# Fitting a minibinder to a Fusobacterium DUF2262 protein

This site on the DUF2262 domain-containing protein from Fusobacterium mixes acidic side chains with nonpolar patches and exposed backbone. The chemical problem is to cover the greasy parts without leaving polar groups cut off from both water and a partner.

Target sequence: MKLKEIKSILKNSKYFSKVEIEDEVQINGTITLWNRNDVEIFIELDDKDDHINFSEATLKLIEEKLNWIDKNKKLICKTFIEDEGMFYGLNDEIEEQLSKKEKAKIDDLEFSAPLTKEEFSNSLYIAYINFYIEEEGVSCNFDLDCEPDYLFGHLANIELDEDNEILMGGING

Starting minibinder, 74 residues: MFLFEMLRKFRRNGDKFVTTKGDDGERYFLVIDDENVYIYDENGKFVEKLDKEEFLKENKDVYRKYRRVIFRRQ

In silico complex, binder last:
């Protein structure tokens, strides 16, 4: 399928509000996930033998992943809390400081109590989502950012396998 | 606990922090400056220092993560 056809297919998708093709092998766009309309999407194409392996079936797989992610924020955030230690590490520091004074301060953030899981989860949003189109199939991962900045300038990477099992891709920044 | 401490440390230095899984299946922390990659194991012990351009060329998954953290939209 040629790049012009791919752009046309993506423009008709309910998820994409903007589509740009860069470097013949990369598609950049903006989508809506978790009630935010500024989520960046990056699709890296496999440019083997001047034949781009992208079809309407590929788009359908991408859209199914996006729909699943959009519907499963609670599970994704719960798994991140349980499988990466950021929430617990942050709260341990908050509790340590509060044992000595009325307010904890970590970088620019002040705390009068440890965070609840709800507060921590509500800070998380999807900044970037990445799809890699390869001969074997489509792989998906996305980066969580936060406001307030409980990840201290870092992004939490989440990987999904073909069955939507949630895997921790690590903290990067 | 250690991850939290590492993240705070490297935010202040301006270096980029990338987490990856080695061929042995273990987690490693990579601190990347303009010229080098510094590799730490999951206990924070320094493992080795490698040339950045050579390392990123040979480690596509790290390159993909690094590219995103360099060009993060504000």

Every structure and effect on binding described here is computed rather than measured.

## 1. R8V and R68F

Should I expect R8V with R68F to leave binding intact, or change it?

Expect a change for the worse. In the binder's first helix, Val8 still touches target Phe152 but loses arginine's contact with Ile106 and salt bridge to Asp107. In its third helix, Phe68 keeps target Asn130 and adds Phe42. That gain may not repay the losses, and the starting design remains the running best.

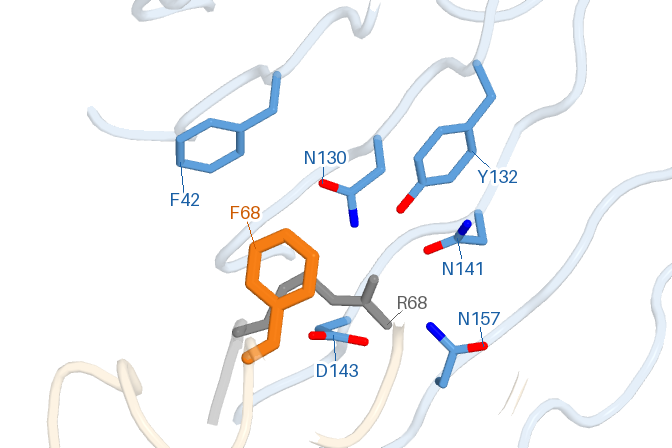
R68F near target Phe42 and Asn130, with the old side chain gray, the new one orange and target residues blue. In every panel, a dashed line is a polar contact in that particular model; the text follows the consensus of the predictions, so the two can differ.

## 2. L3V and K65R

In short, what is the expected effect of L3V with K65R?

They are expected to diminish binding and are dropped. Like their predecessors, Val3 touches target Met86, while Arg65 meets target Asn172 and hydrogen-bonds to the Gly169 backbone. Binder Thr19 loses touch with target Gly170, but the contacts offer little explanation.

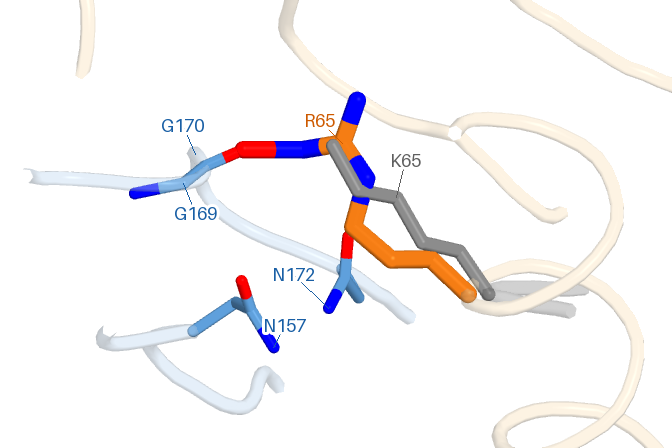
K65R beside target Gly169 and Asn172.

## 3. I70L and F71H

How do I70L and F71H alter the way the binder recognises the target?

Predicted recognition improves, and both mutations are carried forward. Position 70 makes no lasting target contact before or after. Phe71 only grazes target Tyr128, whereas His71 rests against it and hydrogen-bonds to target Glu40. A ring that can donate a hydrogen bond plausibly suits these aromatic and acidic neighbours, though neither mutation is tested alone.

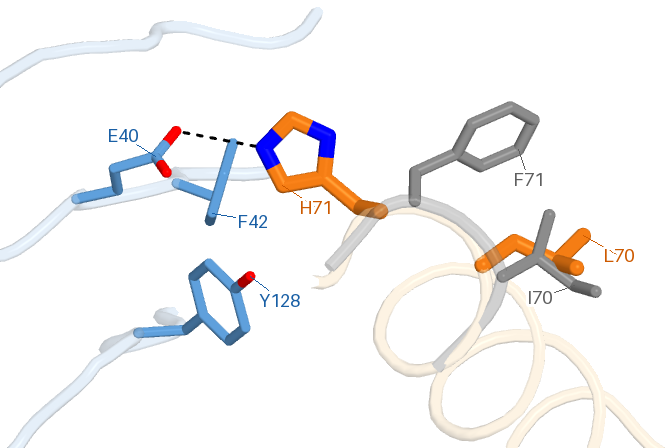
F71H and I70L, with target Glu40, Phe42 and Tyr128.

## 4. R72H

Does the R72H variant outperform the running best at binding?

Yes, it is predicted to, and it becomes the running best. Arg72 forms a salt bridge with target Asp145, touches Gly153 and Leu155, and bonds to Tyr128 through its own backbone. His72 hydrogen-bonds to target Tyr128 and Asp145 while lying against Tyr128 and Leu155. A compact polar ring seems to fit here better than a long charged chain.

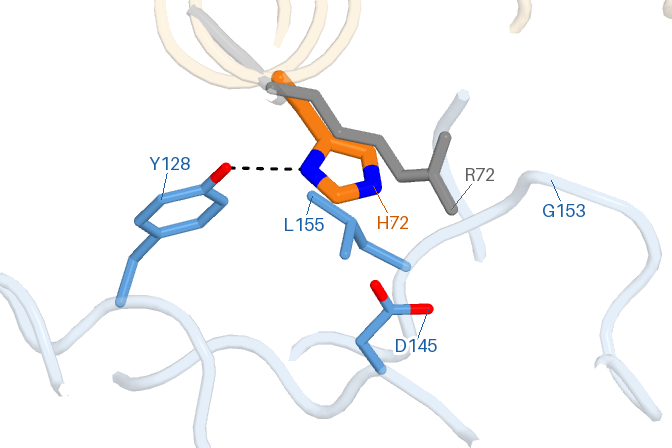
R72H among target Tyr128, Asp145, Gly153 and Leu155.

## 5. T19E and I39V

Should I expect binding to stay the same with T19E and I39V?

No, expect it to become far worse, so neither is kept. In the binder's first strand, Glu19 retains threonine's hydrogen bonds with target Ile171 and Asn172 but brings negative charge close to target Glu84. Repulsion is a likely cause. Position 39 has no steady target contact in either form, though valine could affect the binder's fold.

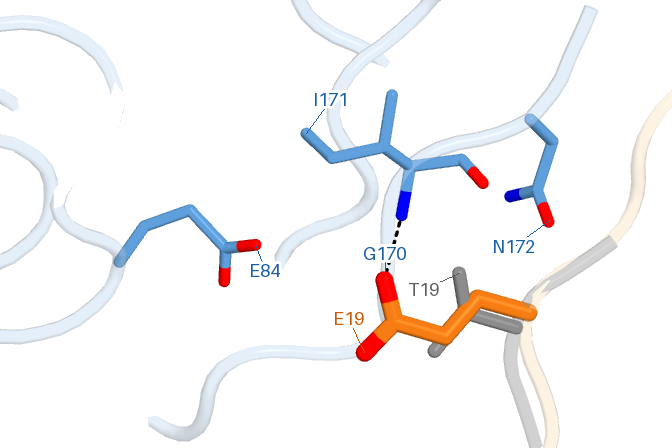
T19E near target Glu84, Ile171 and Asn172.

## 6. H71R and R73F

Briefly, what should H71R with R73F do to binding?

The pair is expected to weaken it and is set aside. Arg71 keeps target Phe42 and bonds to Asn130, but gives up histidine's contacts with Glu40 and Tyr128. Phe73 trades arginine's hydrogen bond to the target's Gly173 backbone for packing against Leu155 and Gly173. Either lost hydrogen bond could matter.

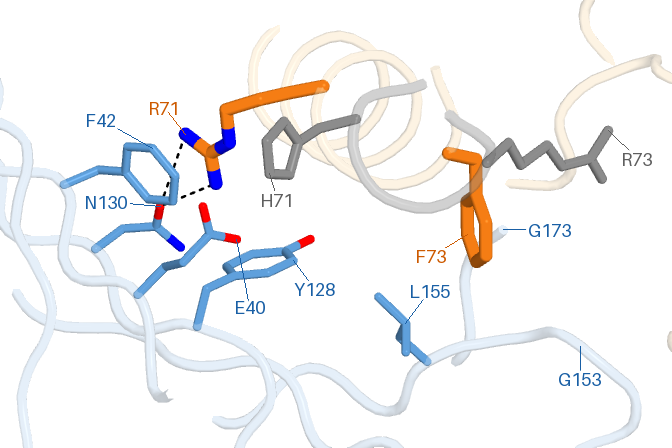
H71R and R73F, with target Glu40, Phe42, Tyr128, Leu155 and Gly173.

## 7. L7P and H71R

How does recognition respond to L7P with H71R?

It worsens sharply in the prediction, and the running best stands. Pro7 retains target His154 and Ile171 but loses leucine's contact with Met86. Proline tends to distort helices, which may explain why binder Leu3 and Phe4 also shed contacts. Of histidine's target partners, Arg71 keeps only Phe42.

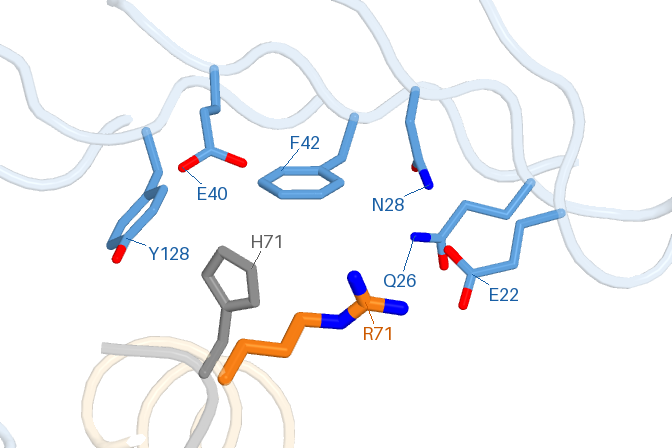
H71R near target Glu40, Phe42 and Tyr128.

## 8. R11I and V18T

Does the variant with R11I and V18T beat the running best?

No, its predicted binding is far poorer, and it is discarded. Ile11 still touches target His154 but loses arginine's packing against Phe152 and hydrogen bond to its backbone. Thr18 bonds to target Asn172, which valine only brushes. Binder Arg8 also loses its salt bridge to target Asp107, so a less firmly anchored first helix may be responsible.

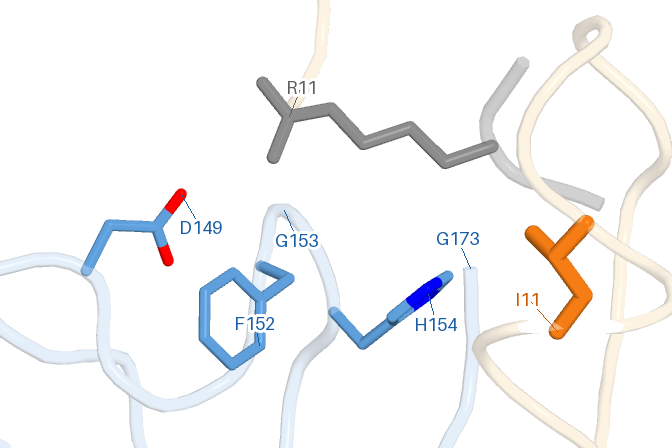
R11I beside target Asp149, Phe152 and His154.

## 9. K65T and R67N

Should I expect K65T with R67N to preserve binding, or shift it?

Expect a large shift for the worse, and neither is retained. Thr65 keeps target Asn172 but lacks lysine's hydrogen bond to the Gly169 backbone. Asn67 loses arginine's salt bridge to target Glu44 and finds no steady replacement. These shorter, neutral side chains probably lack the necessary reach and charge.

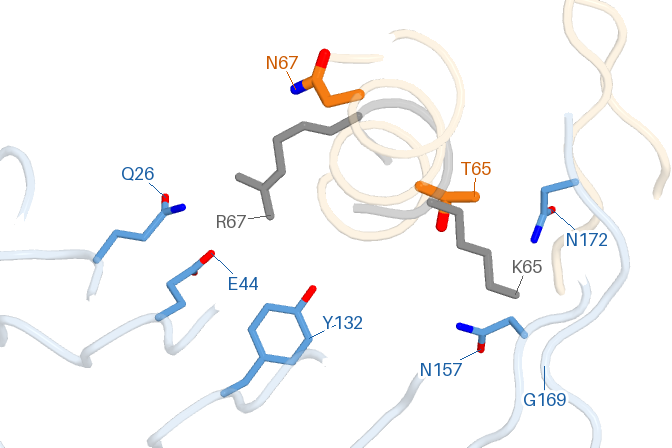
K65T and R67N, with target Glu44, Gly169 and Asn172.

## 10. F4V and D15L

What effect is expected from F4V with D15L?

They are expected to enhance binding, and both join the running best. Val4 keeps target Gly89, Leu90 and Phe152, gives up Glu93 and Ile106, and gains Met86. In a binder loop, Leu15 only skims target Gly173, as aspartate does. A smaller side chain may seat the first helix better, or removing an acid may help near this acidic target; the variant cannot separate the two.

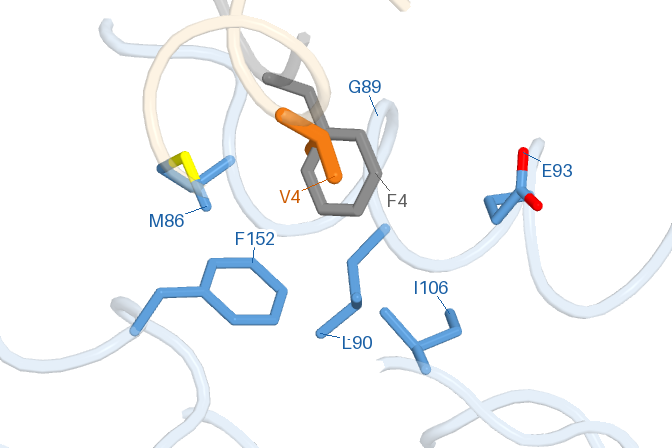
F4V among target Met86, Gly89, Leu90 and Phe152.

## 11. L15H and V18Q

How do L15H and V18Q affect recognition of the target?

Modelled recognition becomes much worse, so both are dropped. His15, like leucine, hardly meets target Gly173. Gln18 presses against target Asn172, which valine only grazes, while binder Phe17 loses target Ile171 and Asn172. Glutamine may unsettle the binder's strand, since it favors that shape less than valine does.

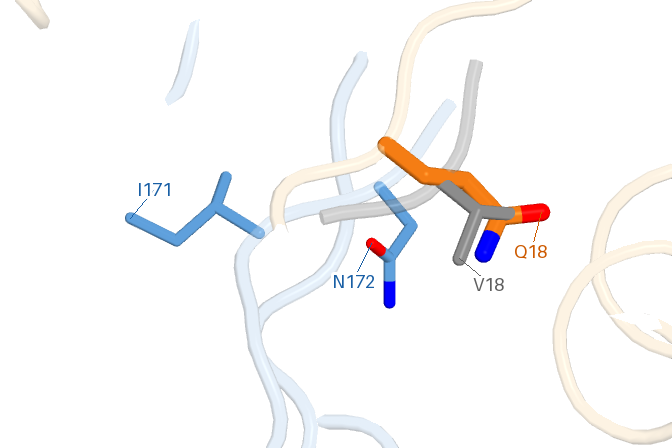
V18Q beside target Ile171 and Asn172.

## 12. R64N and R68Y

Does the variant carrying R64N and R68Y outperform the running best?

No, it is predicted to underperform by a wide margin and is not kept. Asn64 still touches target Tyr132 but loses the salt bridge to Glu134. Tyr68 stays against target Phe42 and Tyr128, its side chain bonding to Glu44 rather than Asn130. Binder His71 and His72 each lose an interaction with target Tyr128, so both crowding and lost positive charge are plausible causes.

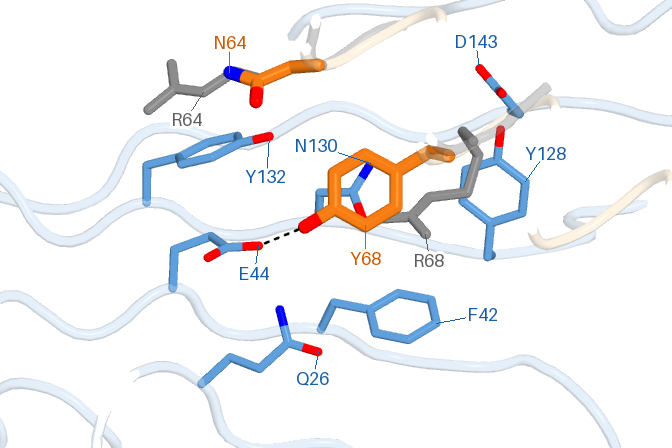
R68Y and R64N, with target Phe42, Glu44, Tyr128 and Tyr132.

## 13. F17S

Should I expect F17S to leave binding intact, or change it?

Expect it to stay about intact, and the running best keeps Phe17. Serine gives up the ring's packing against target His154, Ile171, Asn172 and Gly173 but preserves the backbone-to-backbone hydrogen bond with Gly173. The ring may be dispensable, or a new salt bridge from binder Lys65 to target Glu159 may compensate.

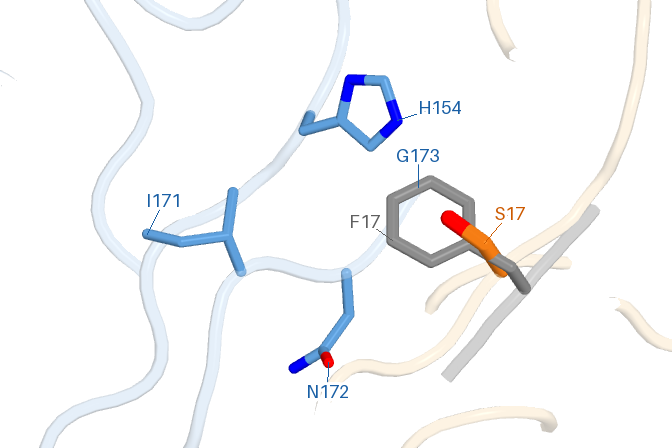
F17S near target His154, Ile171, Asn172 and Gly173.

## 14. L7M and R67H

What, in brief, is the expected effect of L7M with R67H?

Binding is expected to fall steeply, and the pair is rejected. Met7 keeps leucine's contacts and adds target Leu151 and Phe152. His67 loses the salt bridge to target Glu44, and binder Arg68 leaves target Phe42, Tyr128 and Asn130. Those losses may outweigh the extra packing, although methionine could carry its own cost.

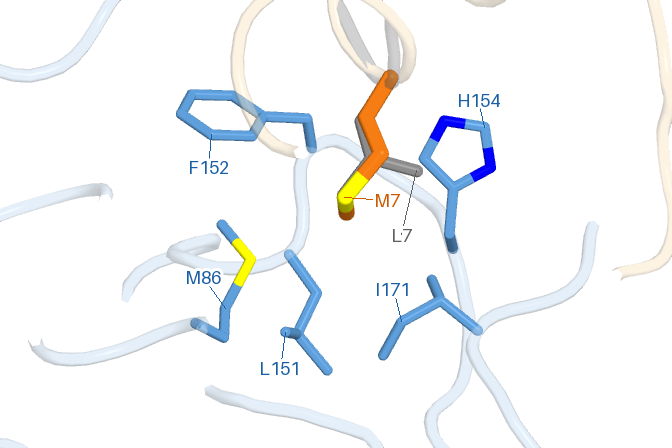
L7M among target Met86, Leu151, Phe152, His154 and Ile171.

## 15. F17Y and H71R

How does F17Y with H71R alter recognition?

Predicted recognition worsens, leaving the running best in place. Tyr17 keeps phenylalanine's contacts and adds hydrogen bonds to target His154 and the Ile171 backbone. Arg71 bonds to target Asn130 but again loses Glu40 and Tyr128. The repeated pattern suggests that histidine fits better, although H71R always comes with another mutation.

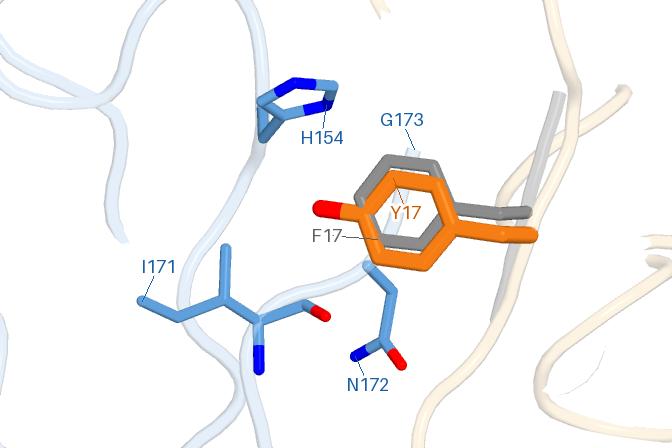
F17Y beside target His154, Ile171 and Gly173.

## 16. F17Y and V18Q

Does the variant with F17Y and V18Q surpass the running best?

No, its computed binding falls far short, and neither mutation is adopted. Here Tyr17 keeps the backbone bond to target Gly173 but loses packing against Asn172 and Gly173. Gln18 again engages target Asn172 more than valine does, and binder His71 loses its bond to target Glu40. Both V18Q variants fare far worse, which casts suspicion on glutamine without isolating it.

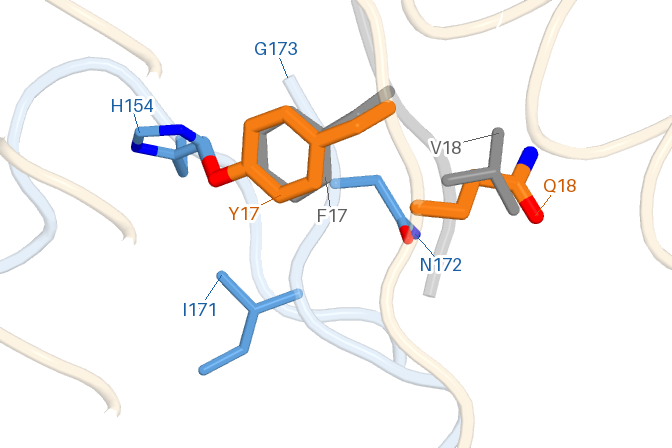
F17Y and V18Q, with target His154, Ile171, Asn172 and Gly173.

## What this target wants from a binder

The best design comes from variant 10 and carries F4V, D15L, I70L, F71H and R72H. It is predicted to bind far better than the start, with a confidently modelled interface.

Final sequence: MFLVEMLRKFRRNGLKFVTTKGDDGERYFLVIDDENVYIYDENGKFVEKLDKEEFLKENKDVYRKYRRVLHHRQ

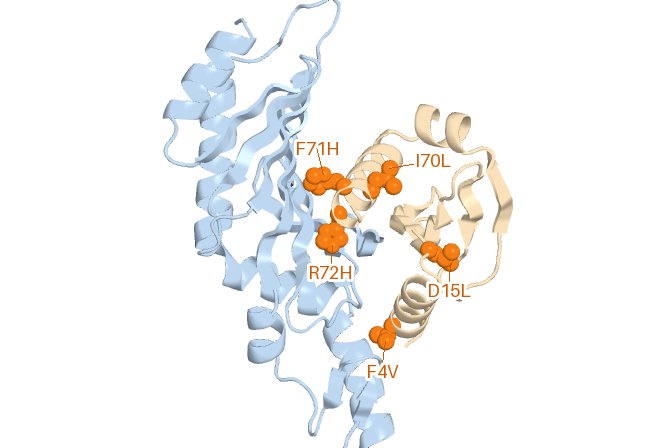
The final complex, with the target pale blue, the binder pale orange and side chains that differ from the start as orange spheres.

In the binder's first helix, the predictions favor nonpolar Leu3, Val4 and Leu7 around target Met86, with Arg8 and Arg11 covering target Phe152 and reaching its acidic neighbours. In the first strand, they favor valine at 18 and hydrogen bonds from positions 17 and 19 to target residues 171 to 173. Position 17 tolerates a much smaller side chain.

In the third helix, they favor long basic side chains at 64, 65, 67 and 68, which meet target Glu134, Gly169, Glu44 and Asn130, respectively. Histidines at 71 and 72 combine ring packing with hydrogen bonding around target Tyr128, and R72H is the only gain traced to a single mutation.

The predictions argue against an acid near target Glu84, proline in the first helix, glutamine at 18, arginine at 71, and neutral replacements for the arginines at 8, 11, 64 and 67. Each of these cautions is inferred from paired mutations.